# Fitting a minibinder to the aromatic face of a DUF1905 protein

The target, a bacterial DUF1905 domain-containing protein, presents a patch of tryptophans and phenylalanines spread over strands and loops, with polar and charged residues around it. A 91-residue minibinder covers this surface with its own strands. Every structure and binding outcome here comes from prediction rather than measurement.

Target sequence: MRFEFTAPLWEWSARAEWFFVTVPDEASADIREIPRPPRGFGSVRVSVRVGGSSWTTSIFPDSTVGCYVLPIKKAVRVAEGLAEGGEVAVSLTVLDL

Starting binder: GIKYLAYLISAEPDPKDPNKYKLSLAIIAEDDKGKEEVVEVEVTLPKDPNATEKIKIPFGKIIKSTVTLTITRKGLPENGLFEVEATPADQ

Co-folded model of the target and the binder:
């Protein structure tokens, strides 16, 4: 199951260089409804492509907005020249279905 | 160095103790080369401001050991913001 979207990169917390994108409402709702074995505390394993970078990680539910958040590691931010507030085009594939 | 982030997935009242939270966390570690490892854990913390607990994180992909982290609650529940901080435990 693959999802494509564009979302702004945002920095989480003033004390860290940790960056995320929020998976948009429609994609988050679709991902929430995919039948899958219970895993962790609601995280979903994904394969991600941004520009020329591909990697695997997890997305996490954010109950304050009802969406998943996707961490964007430093290696990808540097390789793709991503900056806070910039739009990121994401291709996301849900794993372990 | 390795940087650690404790991402709060959920916080629920501890059914055994109304003065504690049962937290579900994703612990994200990133090395100097920007490689990442994620481990999900549960911890119970008192509701007090700056409450702390030590937990052992069984890393094994990028970090080849179990790491003890101190998890510290930041913020107050009443303003709707609840964060946690993960720092290496002193030994």
């Amino acid at each position: 199951m693959r999802f494509e979207f564009t979302a702004p990169l945002w920095e989480w917390s003033a004390r860290a260089e940790w960056f995320f994108v929020t998976v948009p409402d429609e994609a988050s709702a679709d991902i929430r409804e995919i039948p899958r074995p219970p895993r962790g505390f609601g995280s979903v394993r994904v394969s991600v492509r941004v520009g020329g970078s591909s990697w695997t990680t997890s997305i996490f539910p954010d109950s304050t907005v009802g969406c998943y958040v996707l961490p964007i590691k430093k290696a990808v931010r540097v390789a793709e020249g991503l900056a806070e507030g910039g739009e990121v085009a994401v291709s996301l594939t849900v794993l372990d279905l | 160095g390795i940087k650690y982030l404790a991402y709060l997935i959920s916080a629920e009242p501890d059914p055994k103790d109304p003065n504690k939270y049962k937290l579900s966390l994703a612990i994200i570690a990133e090395d100097d080369k920007g490689k990442e490892e994620v481990v999900e854990v549960e911890v119970t913390l008192p509701k007090d401001p700056n409450a702390t607990e030590k937990i052992k994180i069984p890393f094994g992909k990028i970090i080849k050991s179990t790491v003890t982290l101190t998890i510290t609650r930041k913020g107050l529940p009443e303003n709707g913001l609840f964060e946690v901080e993960a720092t290496p435990a002193d030994q």

Each variant is made from the best design so far, called the parent, and compared with it. Substitutions are always in the binder and carry forward only where stated.

## Y7→F

Binder Y7, on strand 1, rests against target F60 and V69. What happens when phenylalanine keeps the ring but drops the hydroxyl?

Prediction: The substitution is predicted to diminish binding. No reliable bound arrangement emerges, which suggests that the hydroxyl contributes something the ring alone cannot.

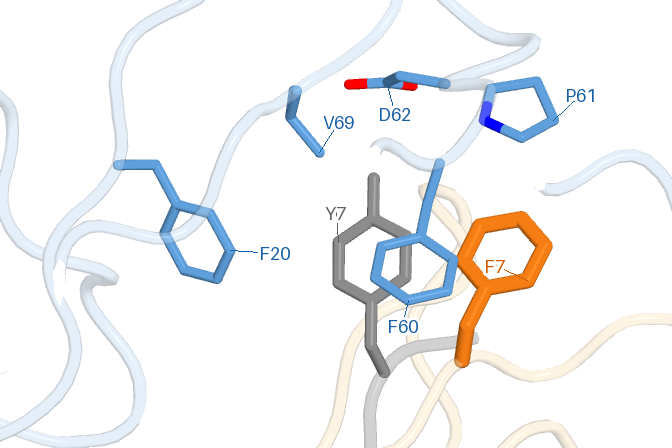
Y7→F near target F60, P61 and V69, with the old side chain gray, the new one orange and target residues blue. The close-ups each come from a single predicted structure, whose polar contacts are dashed; only those that persist from model to model count as bonds in the text.

## L5→A

Also on strand 1, binder L5 nestles among target W12, W18 and F20. How does alanine fare here?

Prediction: Binding is predicted to diminish, and the binder's placement becomes uncertain. A methyl group is probably too short to fill the space among three rings.

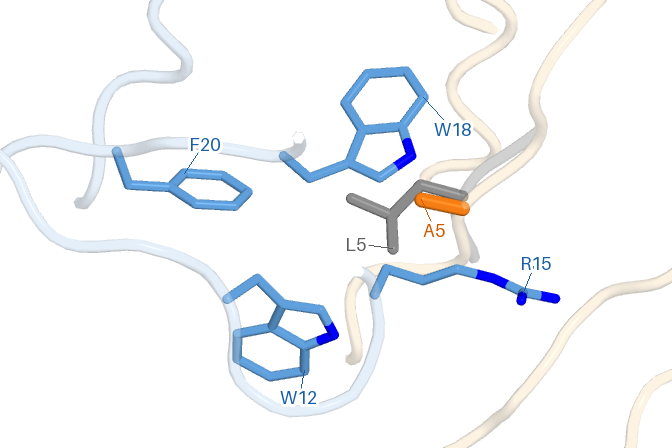
L5→A beside target W12, W18 and F20.

## A26→K and V84→E

Binder A26, on strand 2, touches target F60, while V84, in a binder loop, has no consistent contact. What do two charged replacements do?

Prediction: Together they are predicted to diminish binding, leaving no dependable complex. Lysine may crowd F60, but neither substitution is tested alone.

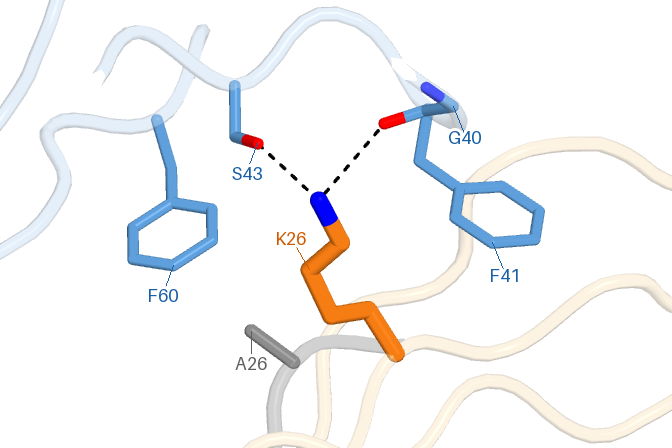
A26→K near target F41, S43 and F60.

## L5→T and K33→W

Binder L5 contacts target W12, W18 and F20, and the binder's loop residue K33 grazes target A75. What follows from threonine at 5 and tryptophan at 33?

Prediction: The pair is predicted to diminish binding, with no clear docking position. Like alanine, threonine may offer too little hydrophobic bulk, though K33→W could contribute.

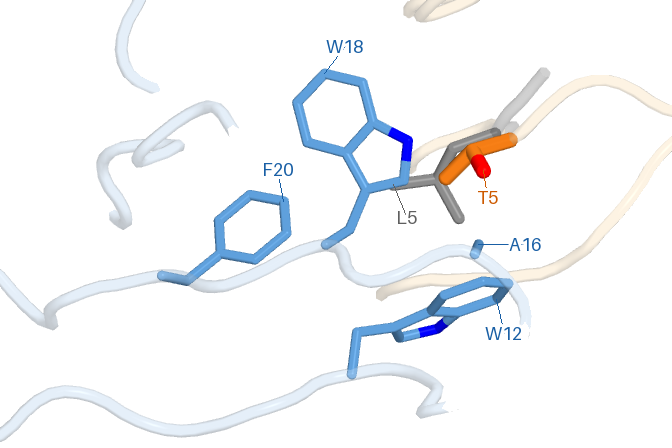
L5→T beside target W12, W18 and F20.

## S24→R and V38→I

Binder S24, on strand 2, meets target F41, and V38, on strand 3, meets target F60. What if both side chains grow?

Prediction: This variant is predicted to boost binding greatly and becomes the parent. R24 and I38 keep the same partners. Binder E30 gains packing against target K74, while binder K3 loses its salt bridge to target E17 and binder E85 its packing against target R15. Larger side chains may cover the two rings better, but the credit cannot be divided.

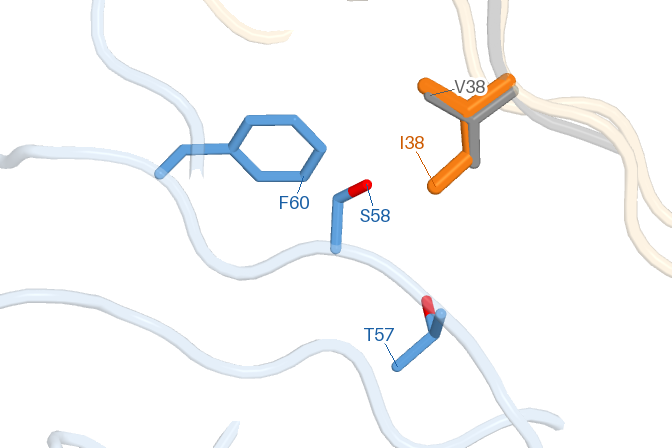
V38→I beside target T57, S58 and F60.

## E42→W

On strand 3, binder E42 only brushes target F41. How does tryptophan do in its place?

Prediction: It is predicted to diminish binding sharply. The complex becomes uncertain, perhaps because a bulky ring fits poorly beside this target loop.

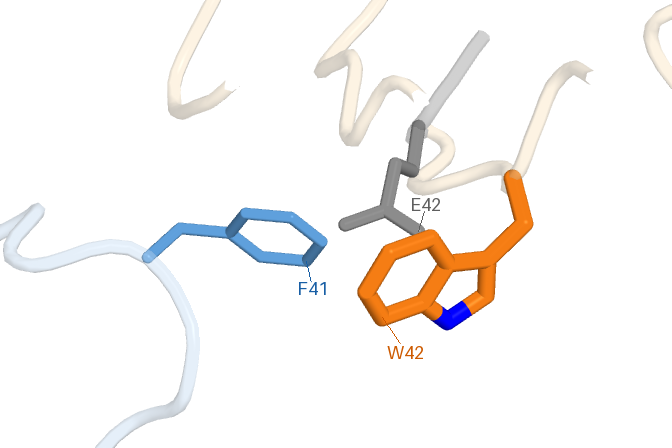
E42→W beside target F41.

## Y7→Q and E30→Y

Binder Y7 touches target F60 and V69 and now hydrogen-bonds to the P61 backbone. Binder E30, on strand 2, lies against target W18, K73 and K74, hydrogen-bonding to the K74 backbone. What happens when both change?

Prediction: Computed binding diminishes greatly, and no convincing complex remains. Both original residues combine packing with a backbone hydrogen bond, so either loss could be responsible.

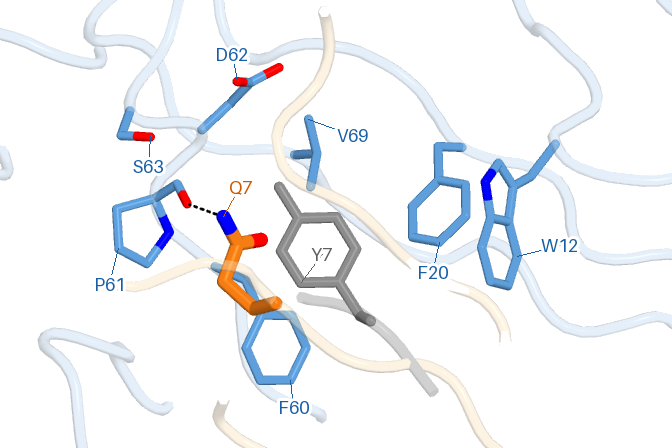
Y7→Q near target F60, P61 and V69.

## G34→D

Binder G34, on strand 3, lightly touches target K73 and A75. What does aspartate do near that lysine?

Prediction: It is predicted to diminish binding severely, leaving the binder without a settled position. Despite the complementary charge, this spot may require glycine's small size or backbone freedom.

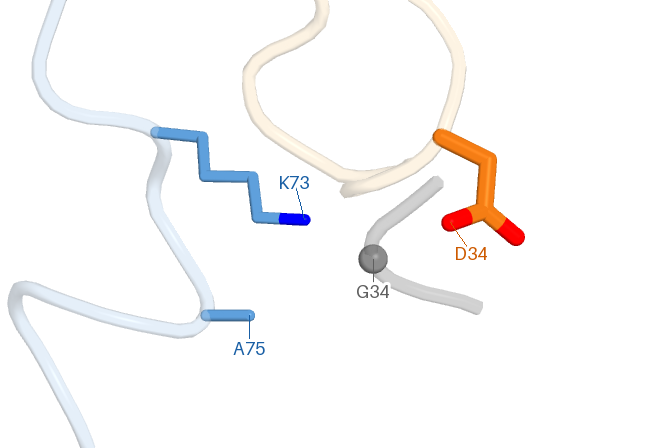
G34→D, overlaid on the parent's pose, near target K73 and A75.

## Y4→I

Binder Y4, on strand 1, makes marginal contact with target W18. Does isoleucine change anything?

Prediction: Binding is predicted to stay about the same, and the parent is retained. I4 also just skims W18, consistent with a peripheral role.

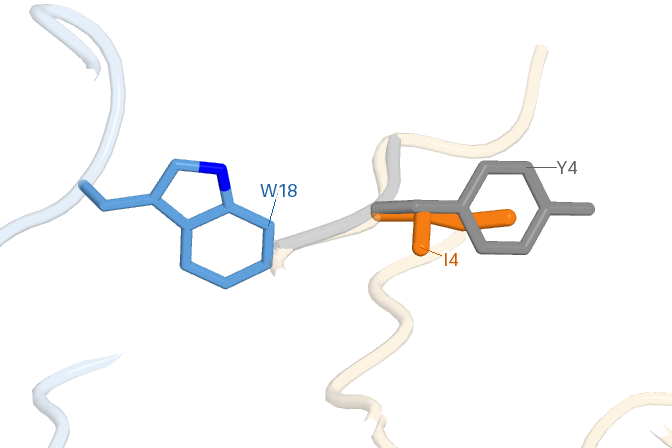
Y4→I near target W18.

## E40→W

Binder E40, on strand 3, lies against target F41 and hydrogen-bonds to its backbone and to target S43. How does tryptophan compare?

Prediction: The substitution is predicted to diminish binding greatly, with no trustworthy placement. Tryptophan cannot accept hydrogen bonds as a carboxylate does, which probably costs the binder its hold on this loop.

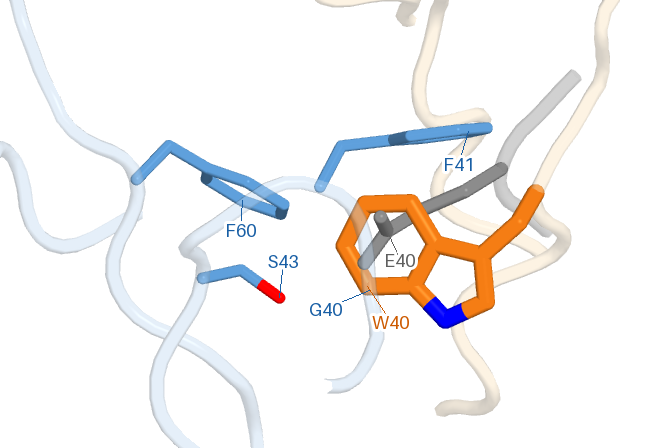
E40→W among target G40, F41, S43 and F60.

## E42→Y

Binder E42 has only glancing contact with target F41. What about tyrosine here?

Prediction: Tyrosine is predicted to diminish binding. Y42 finds no lasting partner, and binder I9 loses contact with F41. Neither aromatic replacement appears to suit position 42.

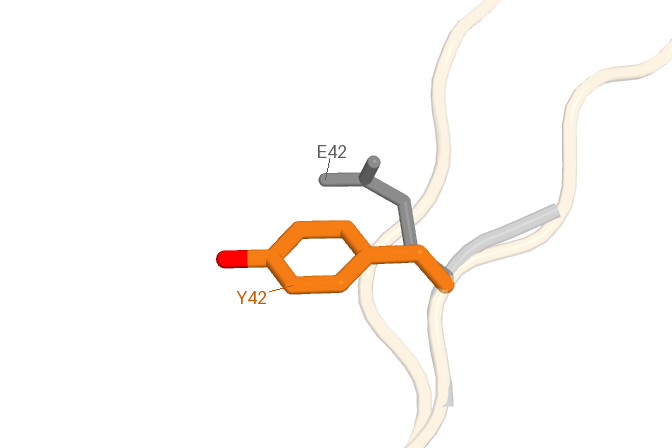
E42→Y, with the parent binder overlaid on the variant's pose.

## I9→F

Binder I9, on strand 1, sits against target F41 and P61. What does a phenylalanine ring do there?

Prediction: It is predicted to boost binding, and F9 carries forward. The ring contacts target F41, G42, S43 and F60, though not P61. Its broad face likely helps span the gap between the target's loop and strand.

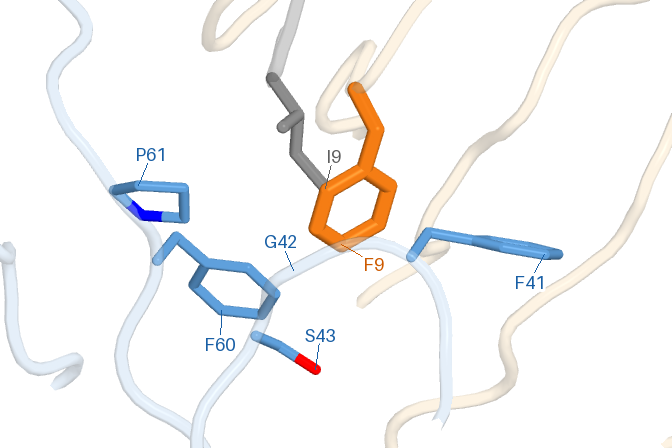
I9→F among target F41, G42, S43, F60 and P61.

## Y7→A

In this parent, binder Y7 touches target F60 and P61 and hydrogen-bonds to the P61 backbone. What if it is trimmed to alanine?

Prediction: Binding is predicted to diminish steeply. A7 touches only target W12. Binder K3 regains its salt bridge to target E17, but hydrogen bonds to the target's A16 and A75 backbones vanish, as does binder E36's packing against target K73. Such scattered changes suggest that tyrosine helps seat the whole binder.

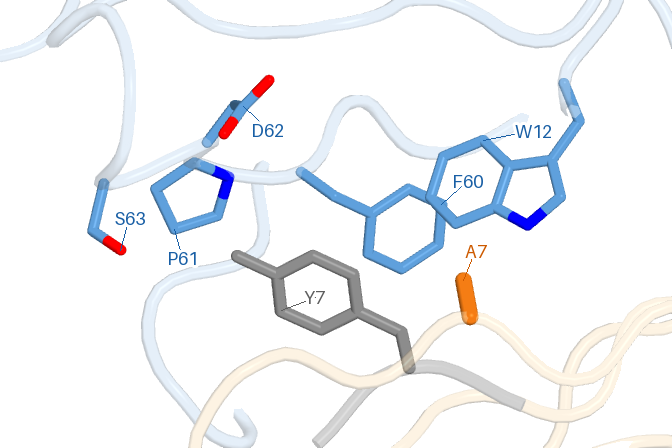
Y7→A near target W12, F60 and P61.

## E36→A

Binder E36, on strand 3, hydrogen-bonds to target T57 and leans on target K73. What is the effect of alanine?

Prediction: Alanine is predicted to diminish binding greatly, and the bound arrangement is unresolved. Glutamate's reach and hydrogen bonding probably matter here, perhaps aided by the lysine's opposite charge.

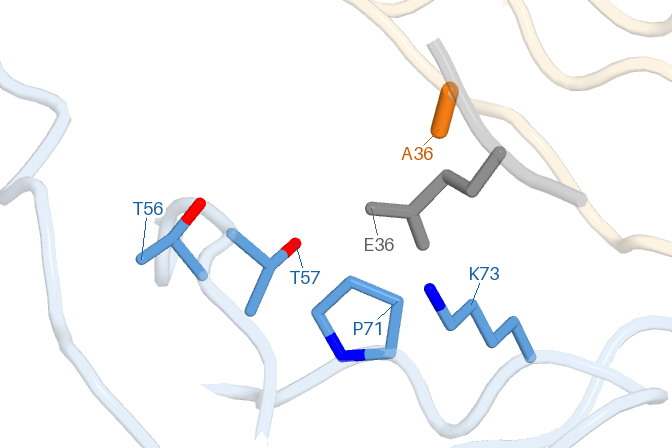
E36→A, overlaid on the parent's pose, near target T57 and K73.

## V41→R

Binder V41, on strand 3, scarcely reaches target F41. How does a long, positively charged arginine fare?

Prediction: Arginine is predicted to boost binding, and this variant becomes the parent. R41 also scarcely reaches the ring, so the contacts do not explain the gain.

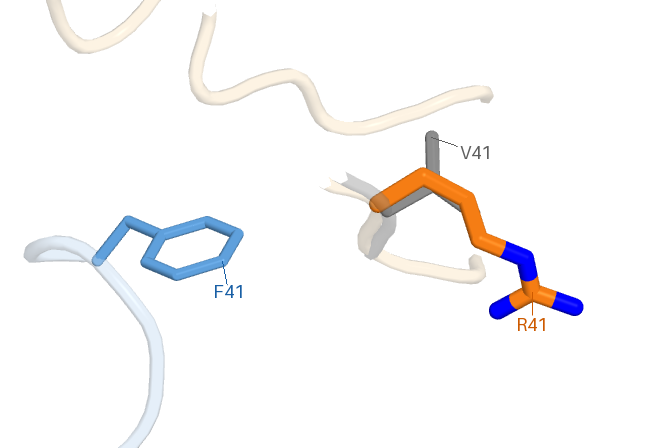
Binder V41→R near target F41.

## Y4→F

Binder Y4 still only grazes target W18. What happens without its hydroxyl?

Prediction: Modelled binding diminishes. F4 grazes W18 as before, while binder E42 loses the packing against target F41 that it has in this parent. Isoleucine also lacks the hydroxyl and is tolerated in an earlier parent, so the effect may be indirect.

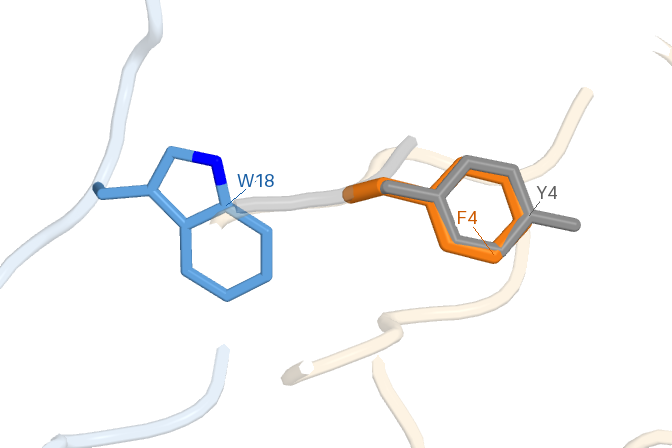
Y4→F near target W18.

## E40→R

Binder E40 still rests on target F41, hydrogen-bonding to its backbone and to target S43. What does reversing the charge do?

Prediction: The reversal is predicted to diminish binding. R40 touches target G40 and F41 but makes neither hydrogen bond, and binder F9 loses contact with target G42. As with tryptophan, the likely problem is a missing hydrogen-bond acceptor.

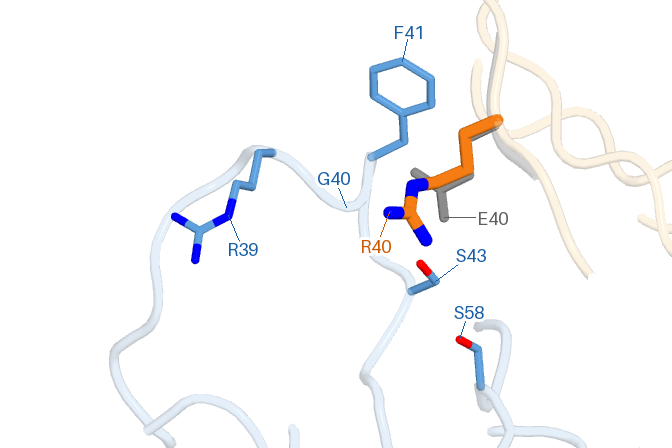
E40→R near target R39, G40, F41 and S43.

## What this target wants from a binder

The best design carries I9→F, S24→R, V38→I and V41→R, which together are predicted to boost binding greatly over the start.

Final binder: GIKYLAYLFSAEPDPKDPNKYKLRLAIIAEDDKGKEEIVEREVTLPKDPNATEKIKIPFGKIIKSTVTLTITRKGLPENGLFEVEATPADQ

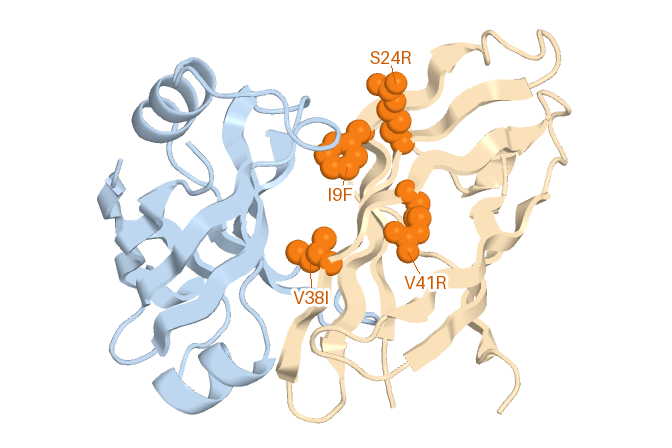
The final complex, with the target pale blue, the binder pale orange and side chains that differ from the start as orange spheres.

The predictions favor hydrophobic cover for the target's rings. Binder L5 fills the space among target W12, W18 and F20, while binder A26, I28 and I38 gather around target F60. Binder F9 reaches both F41 and F60. Tyrosine beats every replacement tried at position 7, plausibly because it supplies both a ring and a hydrogen bond. R24 and I38 are supported only as a pair, and R41 is favored without a clear structural reason.

Around that center, the predictions favor glutamates that accept hydrogen bonds: binder E36 from target T57, and binder E40 from target S43 and the F41 backbone. Binder E30 plays a similar part at the target's K74 backbone, though it is never changed alone. Glycine suits position 34, whose backbone hydrogen-bonds to that of target A75.

The predictions disfavor shrinking binder positions 5, 7 or 36, placing aspartate at 34, replacing E40 with tryptophan or arginine, and adding aromatic bulk at 42. Lysine at 26 is also suspect, although the evidence comes from a paired substitution.